User: A phenylalanine sits on a helix in the binding site of my target, a UspA domain-containing protein from Leptolyngbya. How does this 65-residue minibinder meet it?

Target: MFRRILVVLEDAPSQHCVFNTALRFARANQAQLCLVDLRTNPAAIAHSLAEMAIGLGIQVDISELSEKTEQALIRTARNWYADLIVIGHALHPTLSPILPCTVLIVQQEQEHTISMTMQLRPQVPDGAVRNRLERLLDLTPSS

Starting binder: MSKSKSKKRRIAIEFVVRDKDGKRHSFILFINPDSPNYDEAGKIIEAILEAYDVGEILYISISEV

Predicted starting complex, target first:
């Protein structure tokens, strides 16, 4: 049950995808956001993003780290009781192994796989989507 | 302290979806190895499908790292 989502803002092209994914998730699931700004520039962007989310009815906190370190981020996530952390691909190798909860890594849009992957004729039957999710629920070792 | 606790296997779920506009979005879900909850993983994926108005998962790969 993901109700407290910490979003890490970074100096990377993927930052808009990271925020948009977290925002879409929070809208769909009535979750709260905490924005943590690891960028080297001022936090004006974090406030603009928070205002956008607040305008959509999302409860948003902005956490100012005492220092922009991995340890400060971990403390913030724990103290805020984050149950999901959303980061970009550039941060994945460094942060995902040490973060204290489930991590969602967002990558930029992949245009090139369209030519390699056959165009699937999508149907949106509840059964097909649910079957894929049920397979994922069997990730634990067979017991 | 450098211990072999990093030897614990982790579950990474990579998935690619297509939204209503035909754009692809790629995600990796990295499950907490100390308290794995695979039901949560399914719920996150389902919520992303809803959030992006996705009709199709184009690719999914589950691995231990």

Expert: The binder's helix covers that residue, target F25, while its second strand pairs with the target strand running from V103 to Q107. Every structure and binding outcome here is computed, and none is measured.

User: Call the best design so far the reference, and take residues as the binder's unless marked as the target's. K8 has no lasting contact, and I31 grazes target T102. Do K8R and I31T leave predicted binding unchanged?

Expert: No, it goes up, and this variant becomes the reference. Neither new side chain holds the target, but the binder resettles, with E46 forming a salt bridge to target R130 and Y59 meeting target M118. The benefit may be indirect.

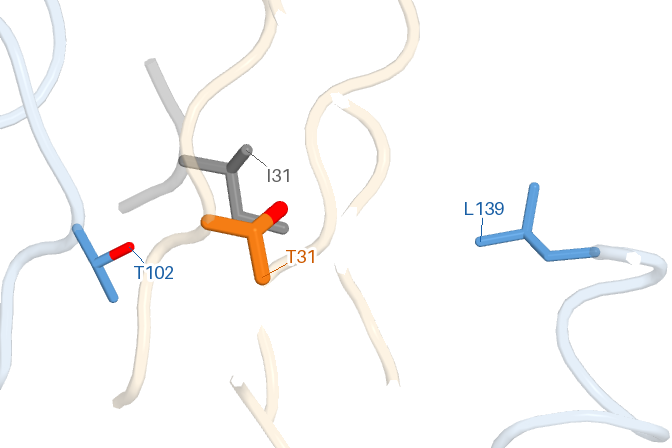
I31T near target T102 and L139, with the old side chain gray, the new one orange and target residues blue. Throughout, dashed lines are the polar contacts of just the one model drawn; the discussion ignores those that don't recur across predictions.

User: E14 has no stable partner, while E40 lies against target F2 and hydrogen-bonds to target T102. Is the E14K, E40P variant modelled as tighter or looser?

Expert: Looser. The binder moves and neither new residue engages, although T31 now bonds to target T102. Proline may also disturb the helix, but E14K could share the blame.

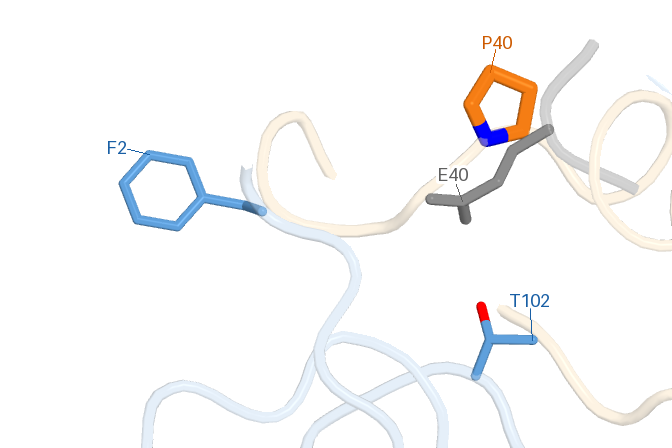
E40P near target F2 and T102.

User: Y38 contacts target L133, L137 and L139, and I48 contacts target F25 and L104. Do Y38K and I48S make a poorer predicted binder?

Expert: No, a roughly equivalent one, so the reference stays. K38 brushes target M1, and S48 keeps target F25. As the binder shifts, F15 reaches target L104 and A51 reaches target F25, perhaps replacing the lost hydrophobic contact.

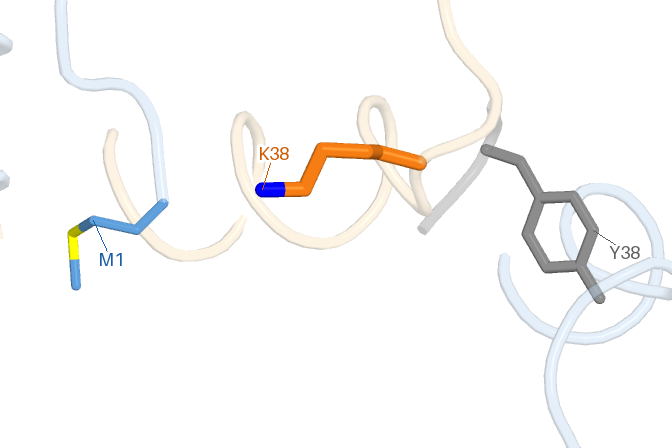
Y38K near target M1, with the old binder overlaid on the new pose.

User: I11 makes no regular contact, and F27 rests against target T21, L104 and V106. Do I11E and F27L leave computed binding unchanged?

Expert: No, it falls sharply. In the altered pose, L27 misses target T21 and E11 meets target V129. Losing the ring and placing a charge against a hydrophobic side chain could both be costly.

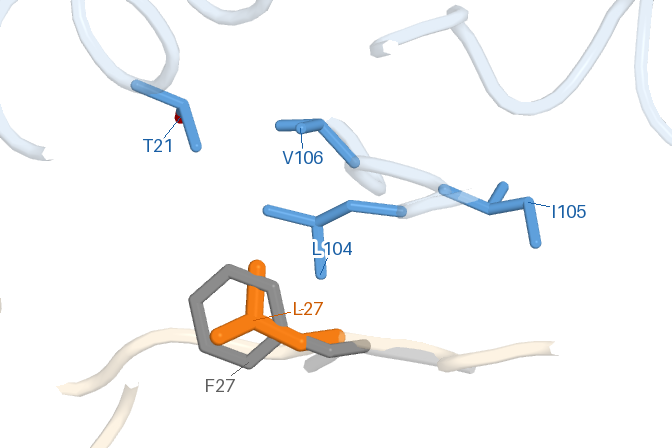
F27L near target T21, L104, I105 and V106.

User: R10 only skims target P97. Is R10L predicted to be tighter or looser?

Expert: Looser. L10 skims target S96, and the binder moves, separating Y59 from target M118. The faint contacts at position 10 do little to explain the drop.

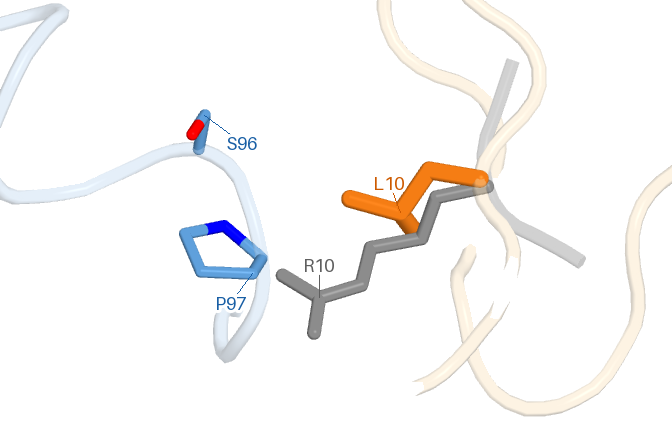
R10L near target S96 and P97, with the old binder overlaid on the new pose.

User: E40 touches target F2 and T102, and A51 sits against target R24. Do E40D and A51R give a poorer modelled binder?

Expert: Yes, a poorer one. D40 keeps target F2 but loses the hydrogen bond, and R51 meets target A28 as the binder shifts. Aspartate may be too short, or arginine unwelcome near the positive target R24.

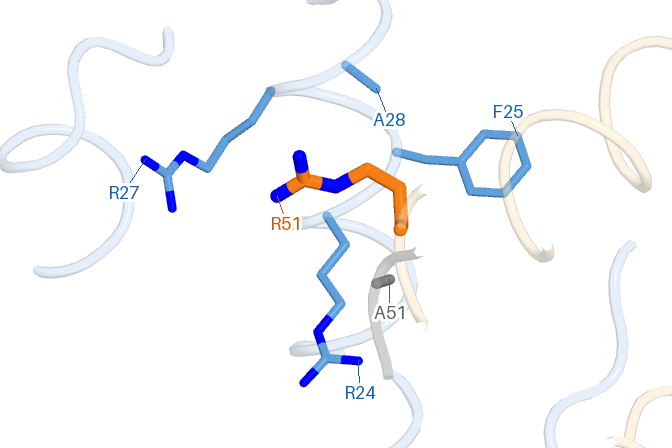
A51R near target R24, F25, R27 and A28.

User: R9 lacks a steady partner, and E46 pairs with target R130. Do R9Q and E46D leave predicted binding unchanged?

Expert: Yes, essentially, so neither is kept. The binder moves, and neither new residue holds the target, which suggests that the salt bridge contributes little.

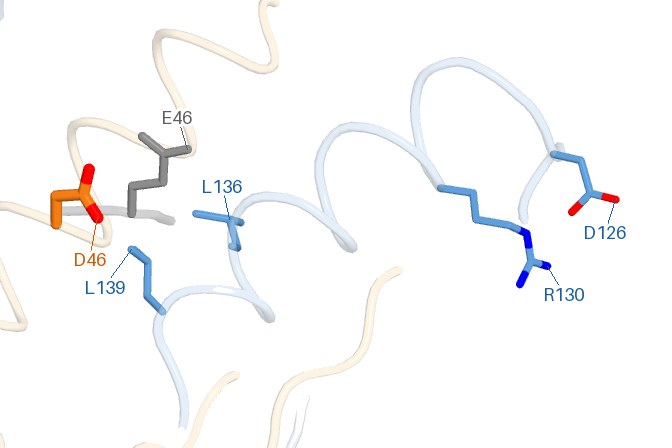
E46D near target D126, R130, L136 and L139.

User: I48 contacts target F25 and L104, and I57 contacts target V129. Is the I48Y, I57A variant expected to be tighter or looser?

Expert: Much looser in the prediction. Y48 trades target L104 for target T21, A57 loses contact, and the binder is displaced. Since serine at 48 is tolerated alongside Y38K, tyrosine's bulk or the loss of I57 seems a likelier cause than losing target L104.

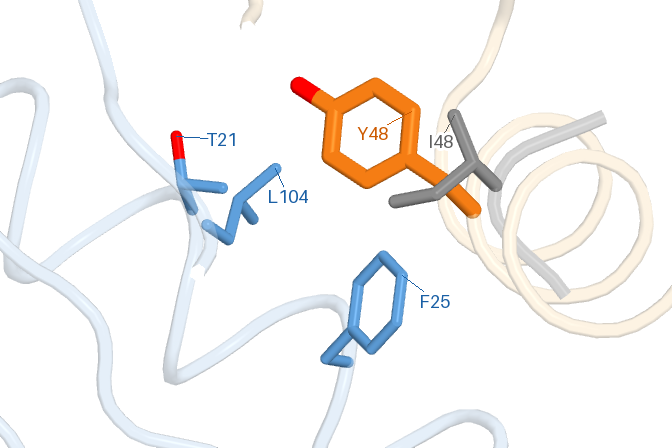
I48Y near target T21, F25 and L104.

User: N32 touches target C101, while Y52 hydrogen-bonds to target T21 and leans on target R24. Do N32Q and Y52F make a poorer predicted binder?

Expert: No, a better one, which becomes the reference. Q32 adds a backbone hydrogen bond with target T102, and F52 lies against target T21 and R24. The tyrosine hydroxyl appears dispensable, though either mutation could supply the gain.

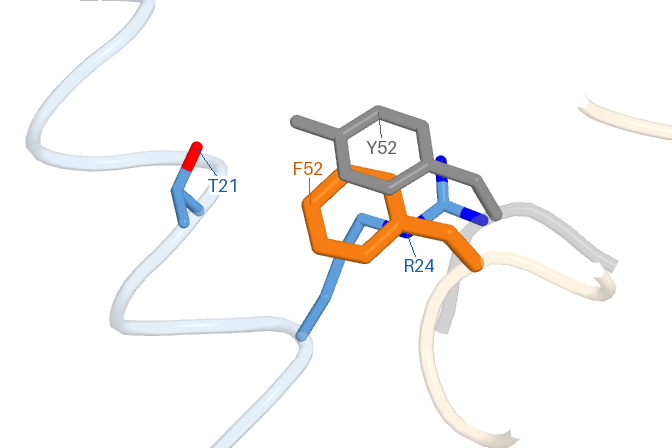
Y52F near target T21 and R24.

User: On the pairing strand, F30 contacts target H92, S96 and V103, bonding to the last backbone to backbone. Does F30V leave modelled binding unchanged?

Expert: No, it goes up, and V30 joins the reference. It keeps the backbone bond and touches target I105, while I28 reaches target H92. Valine favors strands, and its smaller size may help the surfaces fit.

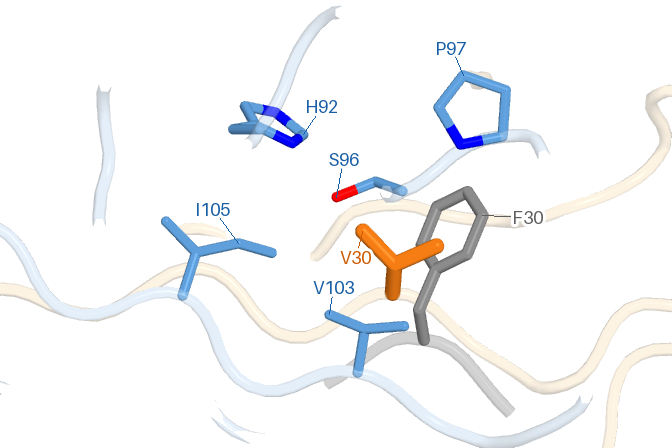
F30V near target H92, S96, P97, V103 and I105.

User: R10 now hydrogen-bonds to the backbone of target S96, P97, L99 and C101, and K23 grazes target E111. Is the R10L, K23R variant computed to be tighter or looser?

Expert: Much looser. The binder shifts, L10 touches target L99, and R23 finds no partner. Leucine's side chain cannot donate hydrogen bonds, which probably explains part of the loss.

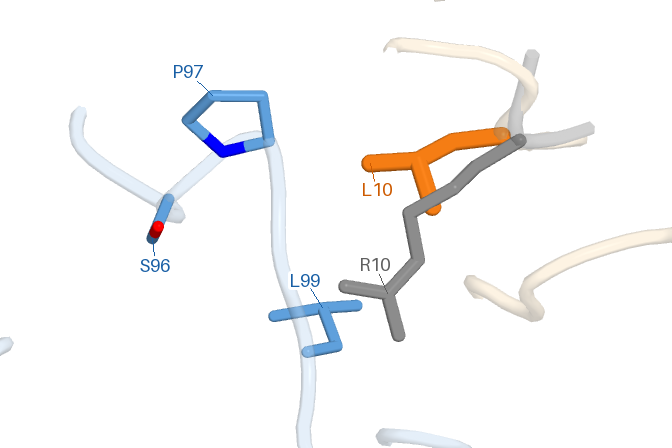
R10L near target S96, P97 and L99, with the old binder overlaid on the new pose.

User: L29 contacts target T102 and L104, I62 contacts target L133, and K3 and R18 have no stable contacts. Do K3L, R18H, L29N and I62Q give a poorer predicted binder?

Expert: Yes, a poorer one. N29 bonds to the backbone of target V103, but the other new residues hold nothing, and I44 and I48 lose the target strand. Polar replacements may loosen the hydrophobic packing, though no single cause is isolated.

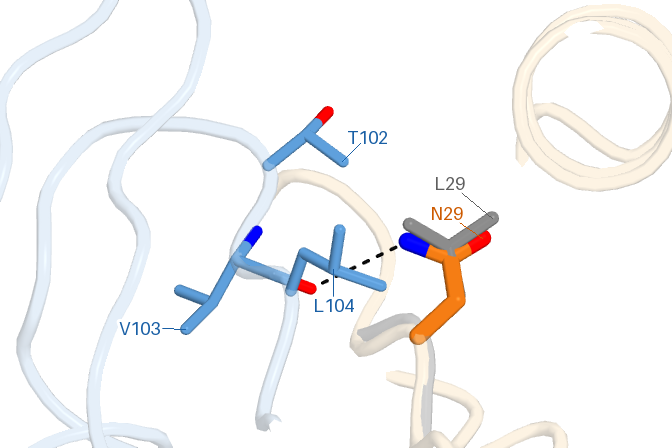
L29N near target T102, V103 and L104.

User: With R10 bonded to that stretch of target backbone, does R10L alone leave computed binding unchanged?

Expert: No, it goes down. L10 rests on target P97 without those bonds, and P33 slips off target P100. This supports a role for arginine in holding the loop, and the milder drop hints that K23R adds harm in the paired variant.

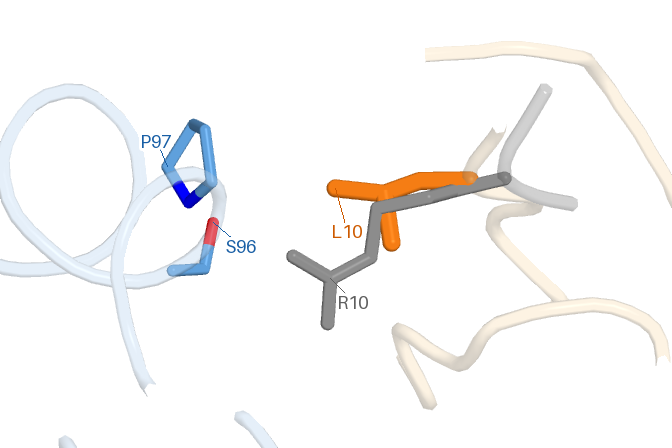
R10L near target S96 and P97, with the old binder overlaid on the new pose.

User: Y38 brushes target R132, I45 brushes target L133 and L136, A47 contacts target F25, and G55 has no partner. Is the Y38R, I45V, A47Q, G55A variant modelled as tighter or looser?

Expert: Tighter, and all four enter the reference. Their own contacts are faint: R38 with target L137 and D138, Q47 with target M1, F2 and F25, A55 with target P122, and nothing steady for V45. Repositioning may matter more, as D53 forms a salt bridge with target R24 and A51 meets target F25, although L29 loses its contacts.

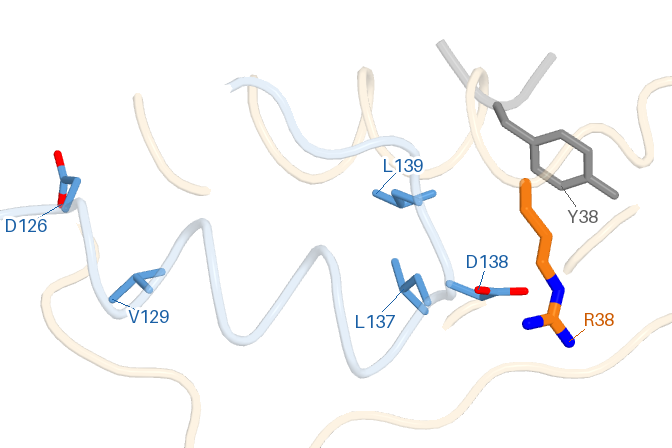
Y38R near target D126, V129, L137, D138 and L139.

User: K23 forms a salt bridge with target E109, F27 contacts target L104, G42 skims target L133, L137 and L139, and L49 is unengaged. Do K23R, F27Y, G42R and L49R make a poorer predicted binder?

Expert: Yes, far poorer. Y27 touches target L104 and V106, but R23 only grazes target E109, R42 and R49 find no partners, and the shifted binder loses D53's pairing with target R24. The broken salt bridges may contribute.

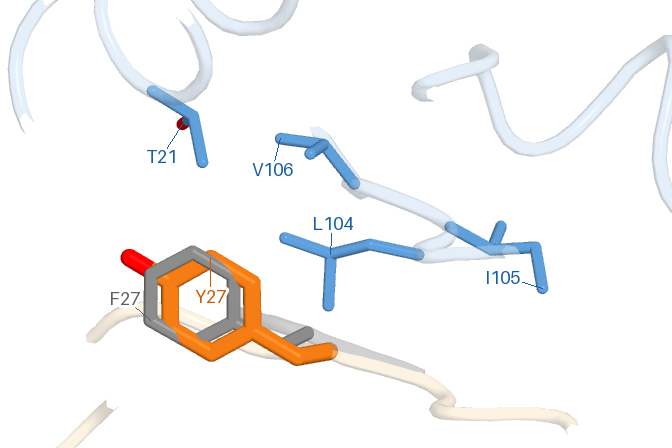
F27Y near target T21, L104, I105 and V106.

User: V30 pairs with target V103, Q32 touches target C101, D39 brushes target D138, and I60 contacts target L136 and L137. Do V30F, Q32P, D39E and I60L leave modelled binding unchanged?

Expert: No, it goes down. F30 regains target H92 and S96, P32 adds target T102, and E39 meets target L139, while L60 loses target L137. Undoing the favorable F30V is a plausible cause, though the others may contribute.

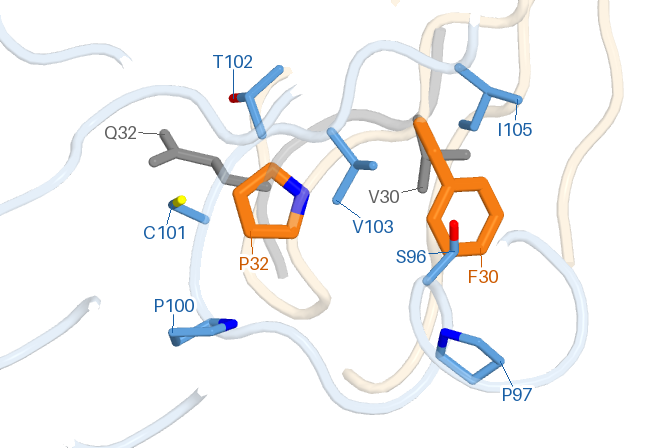
V30F and Q32P near target S96, P97, P100, C101, T102, V103 and I105.

User: Q47 lightly touches target M1, F2 and F25. Is Q47R predicted to be tighter or looser?

Expert: Neither; predicted affinity about matches the reference, which stays. R47 lies against target M1 and F25 and hydrogen-bonds to target N29. The cost of ordering a long, charged side chain may offset those gains.

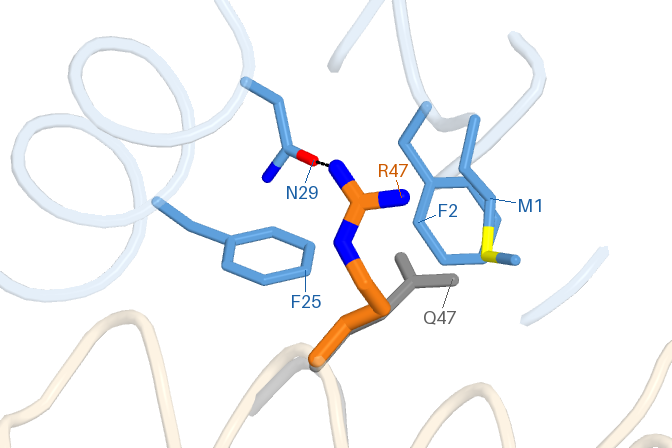
Q47R near target M1, F2, F25 and N29.

User: Which design is best overall?

Expert: The one carrying K8R, F30V, I31T, N32Q, Y38R, I45V, A47Q, Y52F and G55A. It is predicted to bind far better than the start, with a confidently modelled interface.

Final binder: MSKSKSKRRRIAIEFVVRDKDGKRHSFILVTQPDSPNRDEAGKIVEQILEAFDVAEILYISISEV

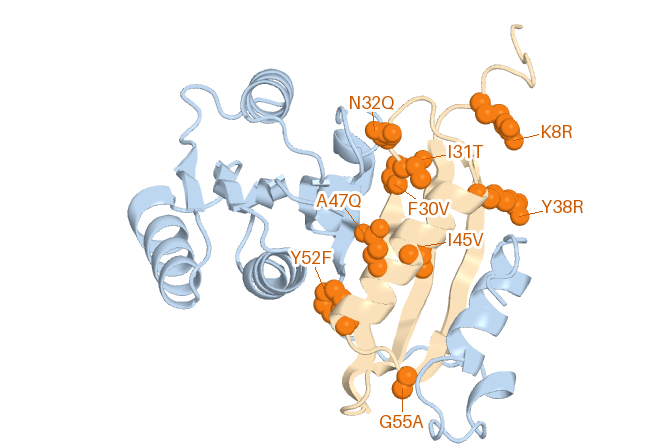
The final complex, with the target pale blue, the binder pale orange and side chains that differ from the start as orange spheres.

User: What does this target want from a binder?

Expert: The predictions favor a strand whose positions 26, 28 and 30 pair with the backbone of target Q107, I105 and V103, with valine preferred to phenylalanine at 30. They also favor arginine over leucine at 10, where it bonds to the backbone of target S96, L99 and C101. Single mutations support both side-chain preferences.

Hydrophobic side chains carry much of the rest: F27 on target L104, I44 on target F2, I48 and A51 on target F25, F52 on target T21 and R24, and I57, I60 and I62 along target V129, L133, L136 and L137. K23 and D53 complement the charges of target E109 and R24.

Less certainly, since these mutations come in groups, the predictions argue against replacing K23, F27 or E40, putting tyrosine at 48 or arginine at 51, trimming I57, or making 29 and 62 polar. Extra contacts alone, as with Q47R, need not improve predicted binding.